Client: The target is the polyketide cyclase / dehydrase and lipid transport protein from Rhodoluna lacicola.

Target sequence: MDSPKDWMREYPHHLEDSVILQATPESLFSFLDDHRNLGAHMSGGKSAMLGMGGMTLKLDGQRGKKVGAHIVMTGSAFGFKLFIDEIVSECQVSVRKSWETLRSEIVVIGHYRLGFLLAAEKNGTRVTVQIDYENSATHPILSFLGGKLYAKWCVRQMLSAVTSKFAASE

Starting nanobody: EVQLVESGGGLVQAGGSLRLSCAASGSISSYTIMGWYRQAPGKQRVVVASINDGGYTFYSNSVKGRFTISRDNAKNTVYLQMNSLKPEDTAVYYCWLSADSYSDYWGQGTQVTVSS

Co-folded model of the target and the binder:
């Protein structure tokens, strides 16, 4: 798999997962494009009980909705301090969006590209969440053991957020 | 309140260089991101480059390898070295600073014109 030229770096690891939801690409994009929705879901009671409490989200005036918008997260996870400065690197309304780390102070992984794809299908809209990442240079053993679990958790949290919002409308 | 003062724009032939500067003054928060956006006629304002307090940089694909952003934190000044300029780089260039959540500041813009 070749990295597109517009990615900030090459990422040796890739995870993705998807769900089909009975919602339009436009409504799904509107929800996922608001990074506060993802932040609120990740900071909720269940995540706080797992040690993800205390995360603070700071958005610039682009509100995470345009290429070049910064998404800054600080706090703690699993007893470790986090400082992350991400930038929206791709944004195609109702189709796809991704953001990549400029600065990543995460113990279990290094830099990453996280995003989603929306595809209309016969049975609804497929929401695919993707993470491309590298291992931590400063904690290589922890990253080898826990990096994939963390990456999988990130993908699942995004899918859980959108599923929780849209699955109640049967 | 933050004020941004840009300088360094002008007219240059294709293949030439310009250096933009932007000095920020006023009440500046502890963590800031500075950068440059540009707006070509009839187009939306788009990012060119940004740099955070720690010196980490982002470049749009159209300028990567040709433009260099740098920052002097002591002077609260951001610089954009623009090399190998193309006619497609013709735009108004805006200095940009993000201080607190949703608190963006913009310069008045400086015209860069690249003749073929």
């Amino acid at each position: 798999m070749d990295s597109p030229k517009d990615w900030m770096r090459e990422y040796p690891h890739h995870l993705e997962d998807s769900v089909i939801l009975q919602a339009t690409p436009e409504s799904l994009f509107s929800f996922l494009d608001d990074h506060r929705n993802l932040g609120a879901h990740m900071s909720g009671g269940k995540s706080a009980m797992l040690g993800m409490g205390g995360m603070t989200l700071k958005l610039d005036g682009q509100r995470g909705k345009k290429v070049g918008a910064h998404i800054v997260m600080t706090g703690s996870a699993f007893g470790f301090k986090l400082f992350i400065d991400e930038i929206v690197s791709e944004c195609q309304v109702s189709v796809r969006k991704s953001w990549e780390t400029l600065r990543s102070e995460i113990v279990v992984i290094g830099h990453y590209r996280l995003g989603f794809l929306l595809a209309a299908e016969k049975n609804g809209t497929r929401v695919t969440v993707q993470i491309d990442y590298e291992n931590s240079a400063t904690h290589p053993i922890l990253s080898f053991l826990g990096g994939k679990l963390y990456a999988k958790w990130c993908v699942r949290q995004m899918l859980s957020a959108v599923t929780s919002k849209f699955a109640a409308s049967e | 309140e933050v004020q941004l003062v840009e300088s360094g724009g002008g007219l240059v032939q294709a293949g030439g260089s310009l250096r933009l500067s932007c000095a920020a003054s006023g009440s500046i928060s502890s963590y800031t991101i500075m950068g440059w956006y540009r707006q070509a006629p009839g187009k939306q304002r788009v990012v060119v480059a940004s740099i955070n307090d720690g010196g980490y940089t982002f470049y749009s694909n159209s300028v990567k390898g040709r433009f260099t952003i740098s920052r002097d934190n002591a002077k609260n000044t951001v610089y954009l070295q623009m090399n190998s300029l193309k006619p497609e780089d013709t735009a108004v260039y805006y200095c940009w600073l993000s201080a607190d959540s949703y608190s963006d500041y913009w310069g008045q813009g400086t015209q860069v014109t690249v003749s073929s």

Consultant: The structures and binding effects here may be plausible, but all are computed rather than measured.

Client: Numbering sequentially along each chain, what does S98A in the binder's CDR3 do?

Consultant: It is predicted to be very damaging. S98 only grazes target D60, yet the alanine mutant cannot be placed reliably on the target. That slight contact does not explain so large a loss. Serine stays.

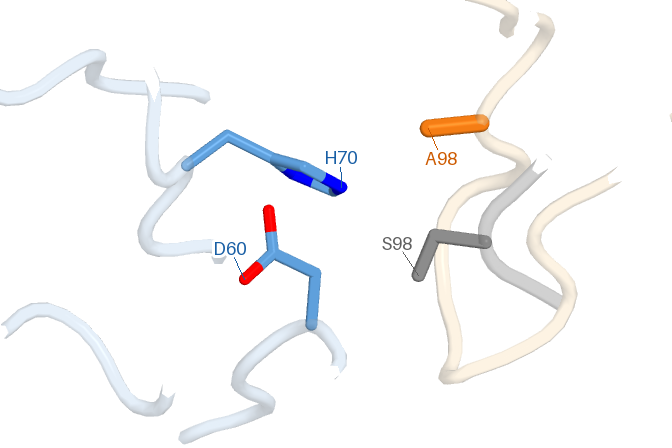
Binder swap S98A beside target D60 and H70, with the old side chain gray, the new one orange and target residues blue. The close-ups each come from a single predicted structure, whose polar contacts are dashed; a bond that most other predictions lack is treated as absent in the text.

Client: What about D104Y in the same loop?

Consultant: This mutant is far inferior by the score. Binder D104 lies against target D60, despite their like charges, and hydrogen-bonds to target Q62 and the G61 backbone. With tyrosine, no dependable binding arrangement emerges, perhaps because the ring is too bulky for this polar loop. D104 is kept.

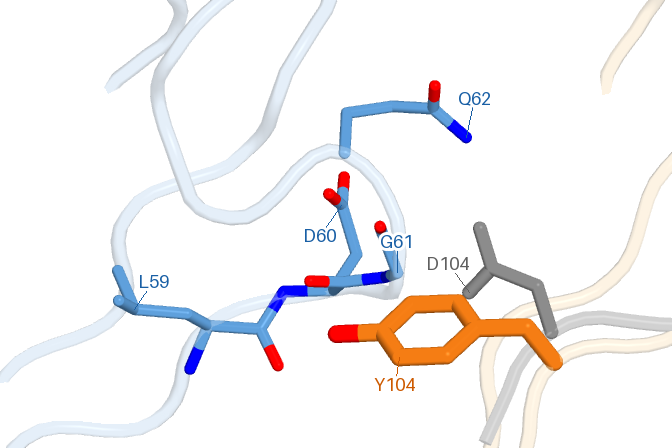
D104Y laid onto the parent's pose, with target L59, D60, G61 and Q62.

Client: And Y56D in CDR2?

Consultant: The mutant is predicted to bind more tightly and becomes the parent sequence. Tyrosine rests against target L102 and R103, while aspartate keeps only the L102 contact. Elsewhere, binder K64 gains a hydrogen bond to the target's D6 backbone. A negative charge near R103 may help, although no salt bridge appears in this mutant.

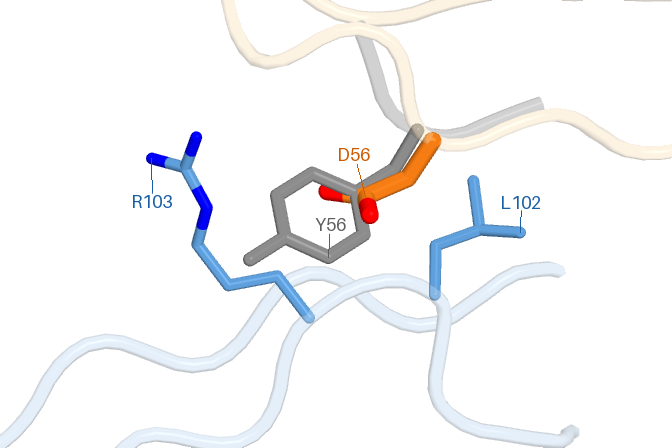
Y56D with target L102 and R103.

Client: How does the neighboring swap T57A fare?

Consultant: It is predicted to be beneficial and is carried forward. Threonine and alanine both just brush target M8 and L102, so the contacts leave the gain unexplained.

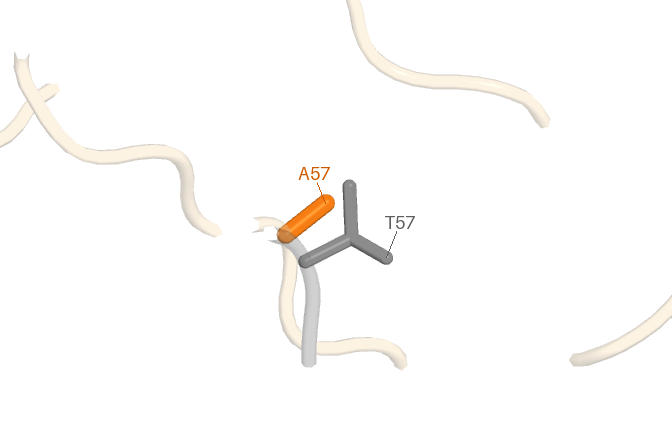
T57A, with no target residue near enough to be drawn.

Client: What happens with I33Y in CDR1?

Consultant: A much weaker binder is expected, so isoleucine stays. I33 sits against target H70. Tyrosine also reaches target V72 and D85, but binder S50 loses its packing against H70, and binder D104 against target D60. The larger ring may gain its contacts by unsettling the surrounding fit.

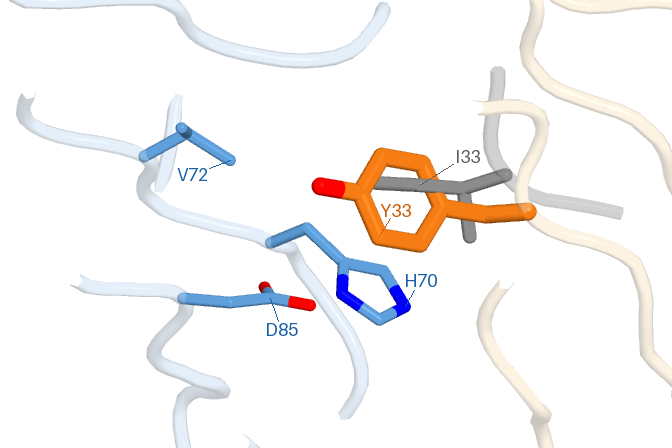
I33Y with target H70, V72 and D85.

Client: And A99G in CDR3?

Consultant: That swap is predicted to be neutral and is not adopted. Alanine's backbone hydrogen-bonds to target K58, whereas glycine makes no lasting contact. Binder F58 also shifts from target L102 to M8. The K58 bond seems dispensable.

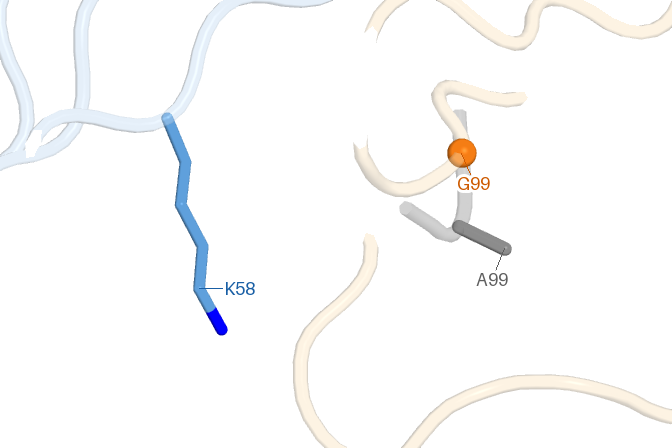
A99G with target K58.

Client: What does F58W do in CDR2?

Consultant: It is predicted to be tolerated, without a gain. Both rings touch target G68 and I87, and tryptophan trades L102 for V67. Meanwhile, binder V47 loses its contacts with target V67 and G68, suggesting that the bigger ring merely takes over surface already covered. The parent sequence is unchanged.

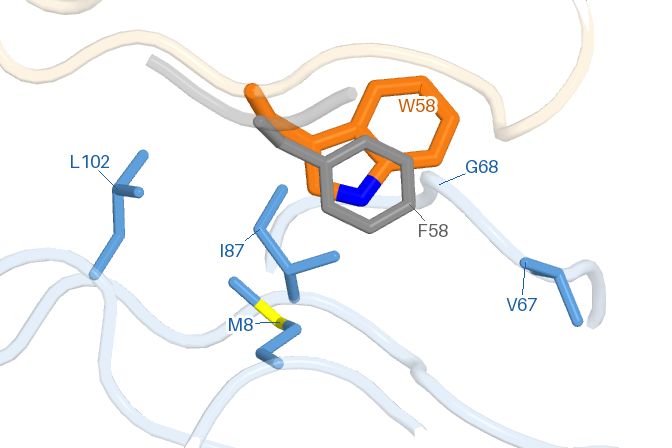
F58W with target M8, V67, G68, I87 and L102.

Client: How about W96R in CDR3?

Consultant: This is expected to be a stronger binder, and it becomes the parent sequence. Tryptophan lies against target D60 and H70, while arginine forms a salt bridge with D60. Binder framework residue Y37 also gains a hydrogen bond to the target's G68 backbone. A positive partner probably suits that acidic spot better than an aromatic ring does.

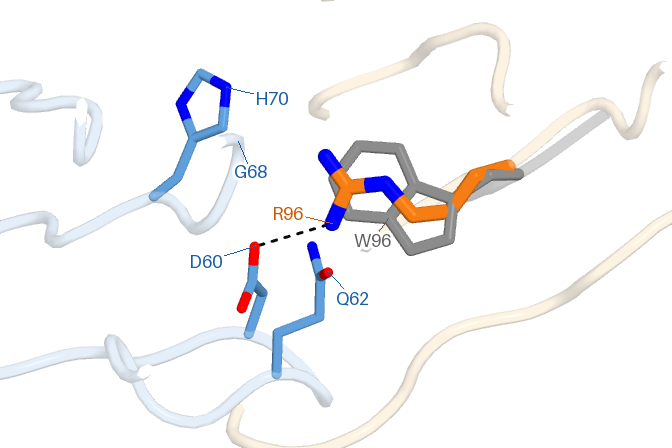
W96R with target D60, Q62, G68 and H70.

Client: What if S101R and Y102F are combined in CDR3?

Consultant: Together they are predicted to be neutral, and neither is kept. S101 skims target L57, K58 and L59, whereas arginine hydrogen-bonds to the L57 backbone. Phenylalanine preserves tyrosine's backbone bond with target L59 and its packing against L59 and R63. The hydroxyl looks unnecessary, though the two swaps could mask each other's effects.

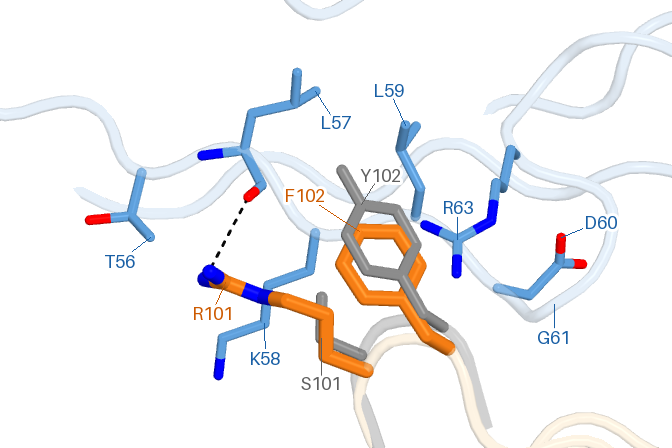
S101R and Y102F with target T56 through G61, and R63.

Client: And Y102N alone?

Consultant: The mutant is predicted to bind more weakly, so tyrosine remains. Asparagine loses the backbone bond with target L59 and has only glancing contact with L59, D60, G61 and R63. Since phenylalanine preserves the original contacts, an aromatic ring probably helps seat this stretch of CDR3.

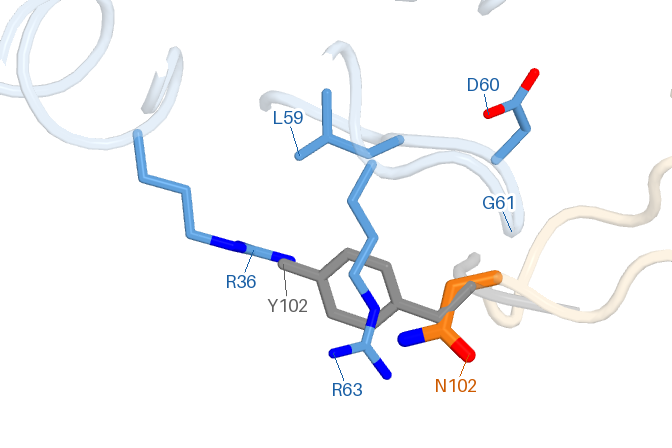
Y102N with target R36, L59, D60, G61 and R63.

Client: What does F58W do now that the parent sequence has R96?

Consultant: It is again about level by the score and is left out. Both rings contact target I87 and S89. Tryptophan gives up M8 and V67 for L102 and a hydrogen bond to target E100, apparently an even exchange.

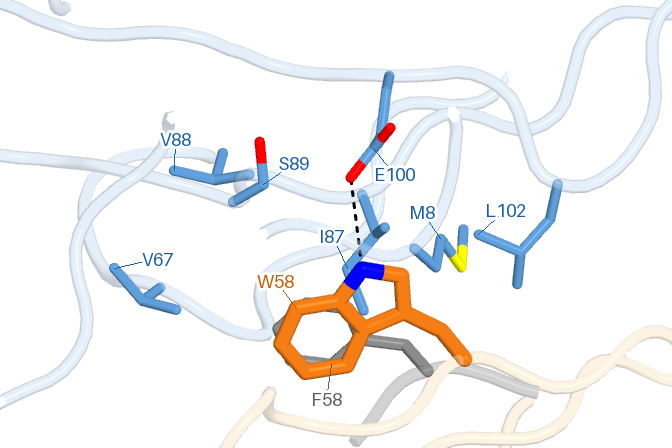
F58W with target M8, V67, I87, V88, S89, E100 and L102.

Client: How does D104N in CDR3 compare?

Consultant: It is predicted to be deleterious, and aspartate stays. Asparagine removes the like charge beside target D60 and keeps both the packing and the hydrogen bond at target G61. However, binder S50 loses packing against target H70, and binder Y102 against target R63. With tyrosine also unfavorable here, aspartate may help hold the loop's shape despite the apparent repulsion.

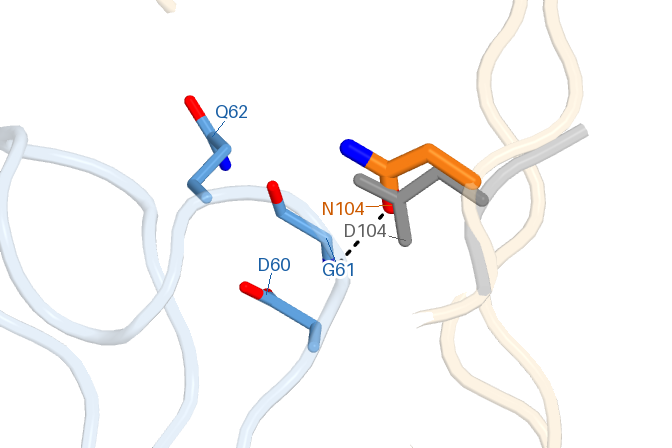
D104N with target D60, G61 and Q62.

Client: And R96Y, in the same loop?

Consultant: Predicted binding is far weaker, so arginine is retained. Tyrosine forfeits the salt bridge with target D60 and scarcely reaches G68 and H70. Binder Y37 also loses its hydrogen bonds to target Q62 and G68. Both aromatics tried here trail arginine, which supports a role for the charge.

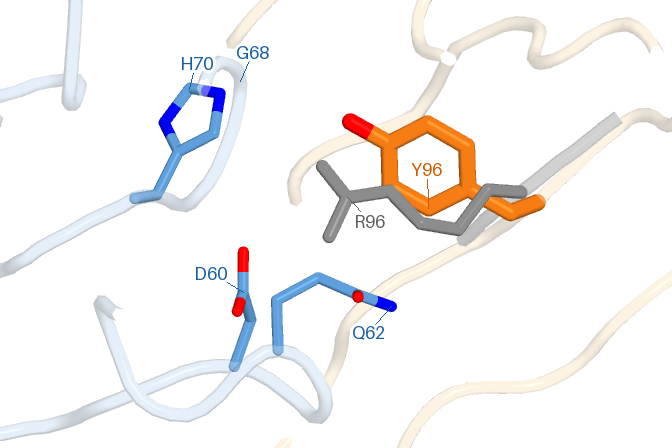
R96Y with target D60, Q62, G68 and H70.

Client: What about F58W in CDR2 together with S101E in CDR3?

Consultant: The pair is predicted to be advantageous, and both enter the parent sequence. W58 again meets target I87, S89 and L102 and hydrogen-bonds to E100. Where serine makes only faint contact, E101 forms a salt bridge with target R36, leans on L59 and uses its backbone to bond with L59 and R63. Binder Y102 gives up its own L59 backbone bond, and binder R96 replaces Y37 in bonding to target G68. Because F58W alone is neutral in the same parent sequence, S101E probably supplies the gain, though it may need W58 alongside.

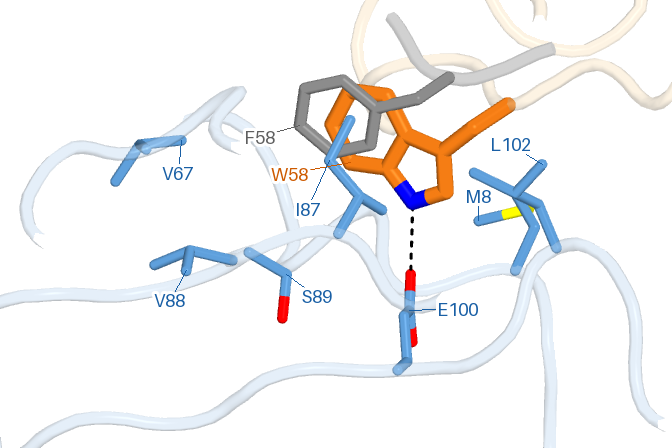
The F58W swap of the pair, with target M8, V67, I87, V88, S89, E100 and L102.

Client: What does S50Y do in CDR2?

Consultant: It is predicted to be severely damaging, so serine stays. S50 hydrogen-bonds to target H70. Tyrosine touches target G68, H70 and I87 but lacks that bond, and binder E101 loses its packing against target L59 and its bond to R63. The site seems to have room only for a small side chain.

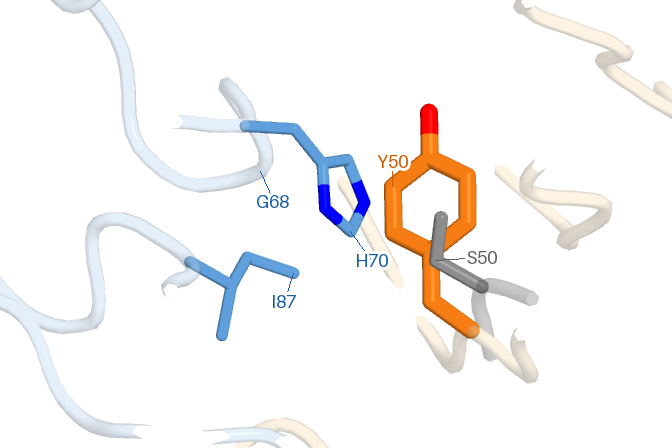
S50Y with target G68, H70 and I87.

Client: And Y31F in CDR1?

Consultant: Predicted binding is about the same, and the swap is not kept. Tyrosine lightly touches target V72, F83 and D85, while phenylalanine settles against V72. Neither the hydroxyl nor the closer packing appears to matter much.

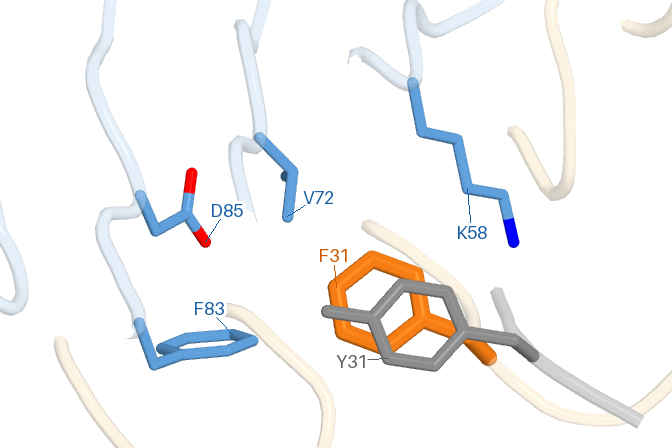
Y31F with target K58, V72, F83 and D85.

Client: Which design comes out best overall?

Consultant: The one carrying Y56D, T57A, F58W, W96R and S101E. It is far superior to the start by the score, and its interface is predicted with confidence.

Final sequence: EVQLVESGGGLVQAGGSLRLSCAASGSISSYTIMGWYRQAPGKQRVVVASINDGGDAWYSNSVKGRFTISRDNAKNTVYLQMNSLKPEDTAVYYCRLSADEYSDYWGQGTQVTVSS

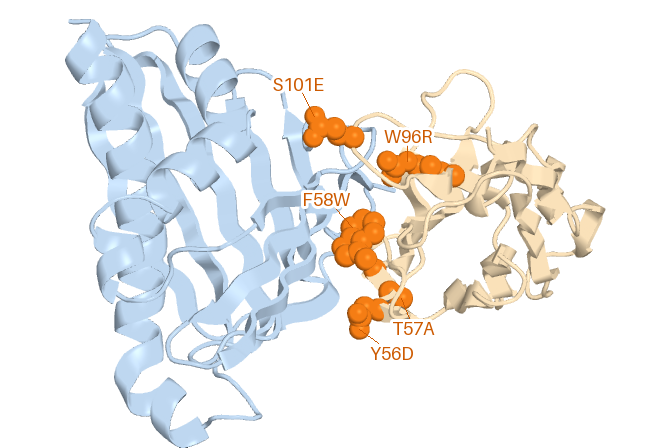
The whole final complex, with the target pale blue, the binder pale orange and side chains that differ from the start as orange spheres.

Client: So what does this target want from a binder?

Consultant: The predictions favor complementary charges: binder R96 against target D60, E101 against target R36, and D56 against target R103, all salt bridges in the final model. They also favor compact binder residues around target H70, with I33 packing and S50 hydrogen-bonding, while binder N52 bonds to target D85. Either phenylalanine or tryptophan at binder position 58 covers target I87, and framework V47 covers target V67 and G68.

In CDR3, they favor backbone bonds to target L59 and G61, along with S98, D104 and an aromatic residue at 102. Alanine is preferred to threonine at binder position 57, for unclear reasons. They disfavor tyrosine at binder positions 33, 50, 96 and 104, alanine at 98, and asparagine at 102 or 104. Touching more target residues or removing an apparent charge clash is not enough to improve predicted binding.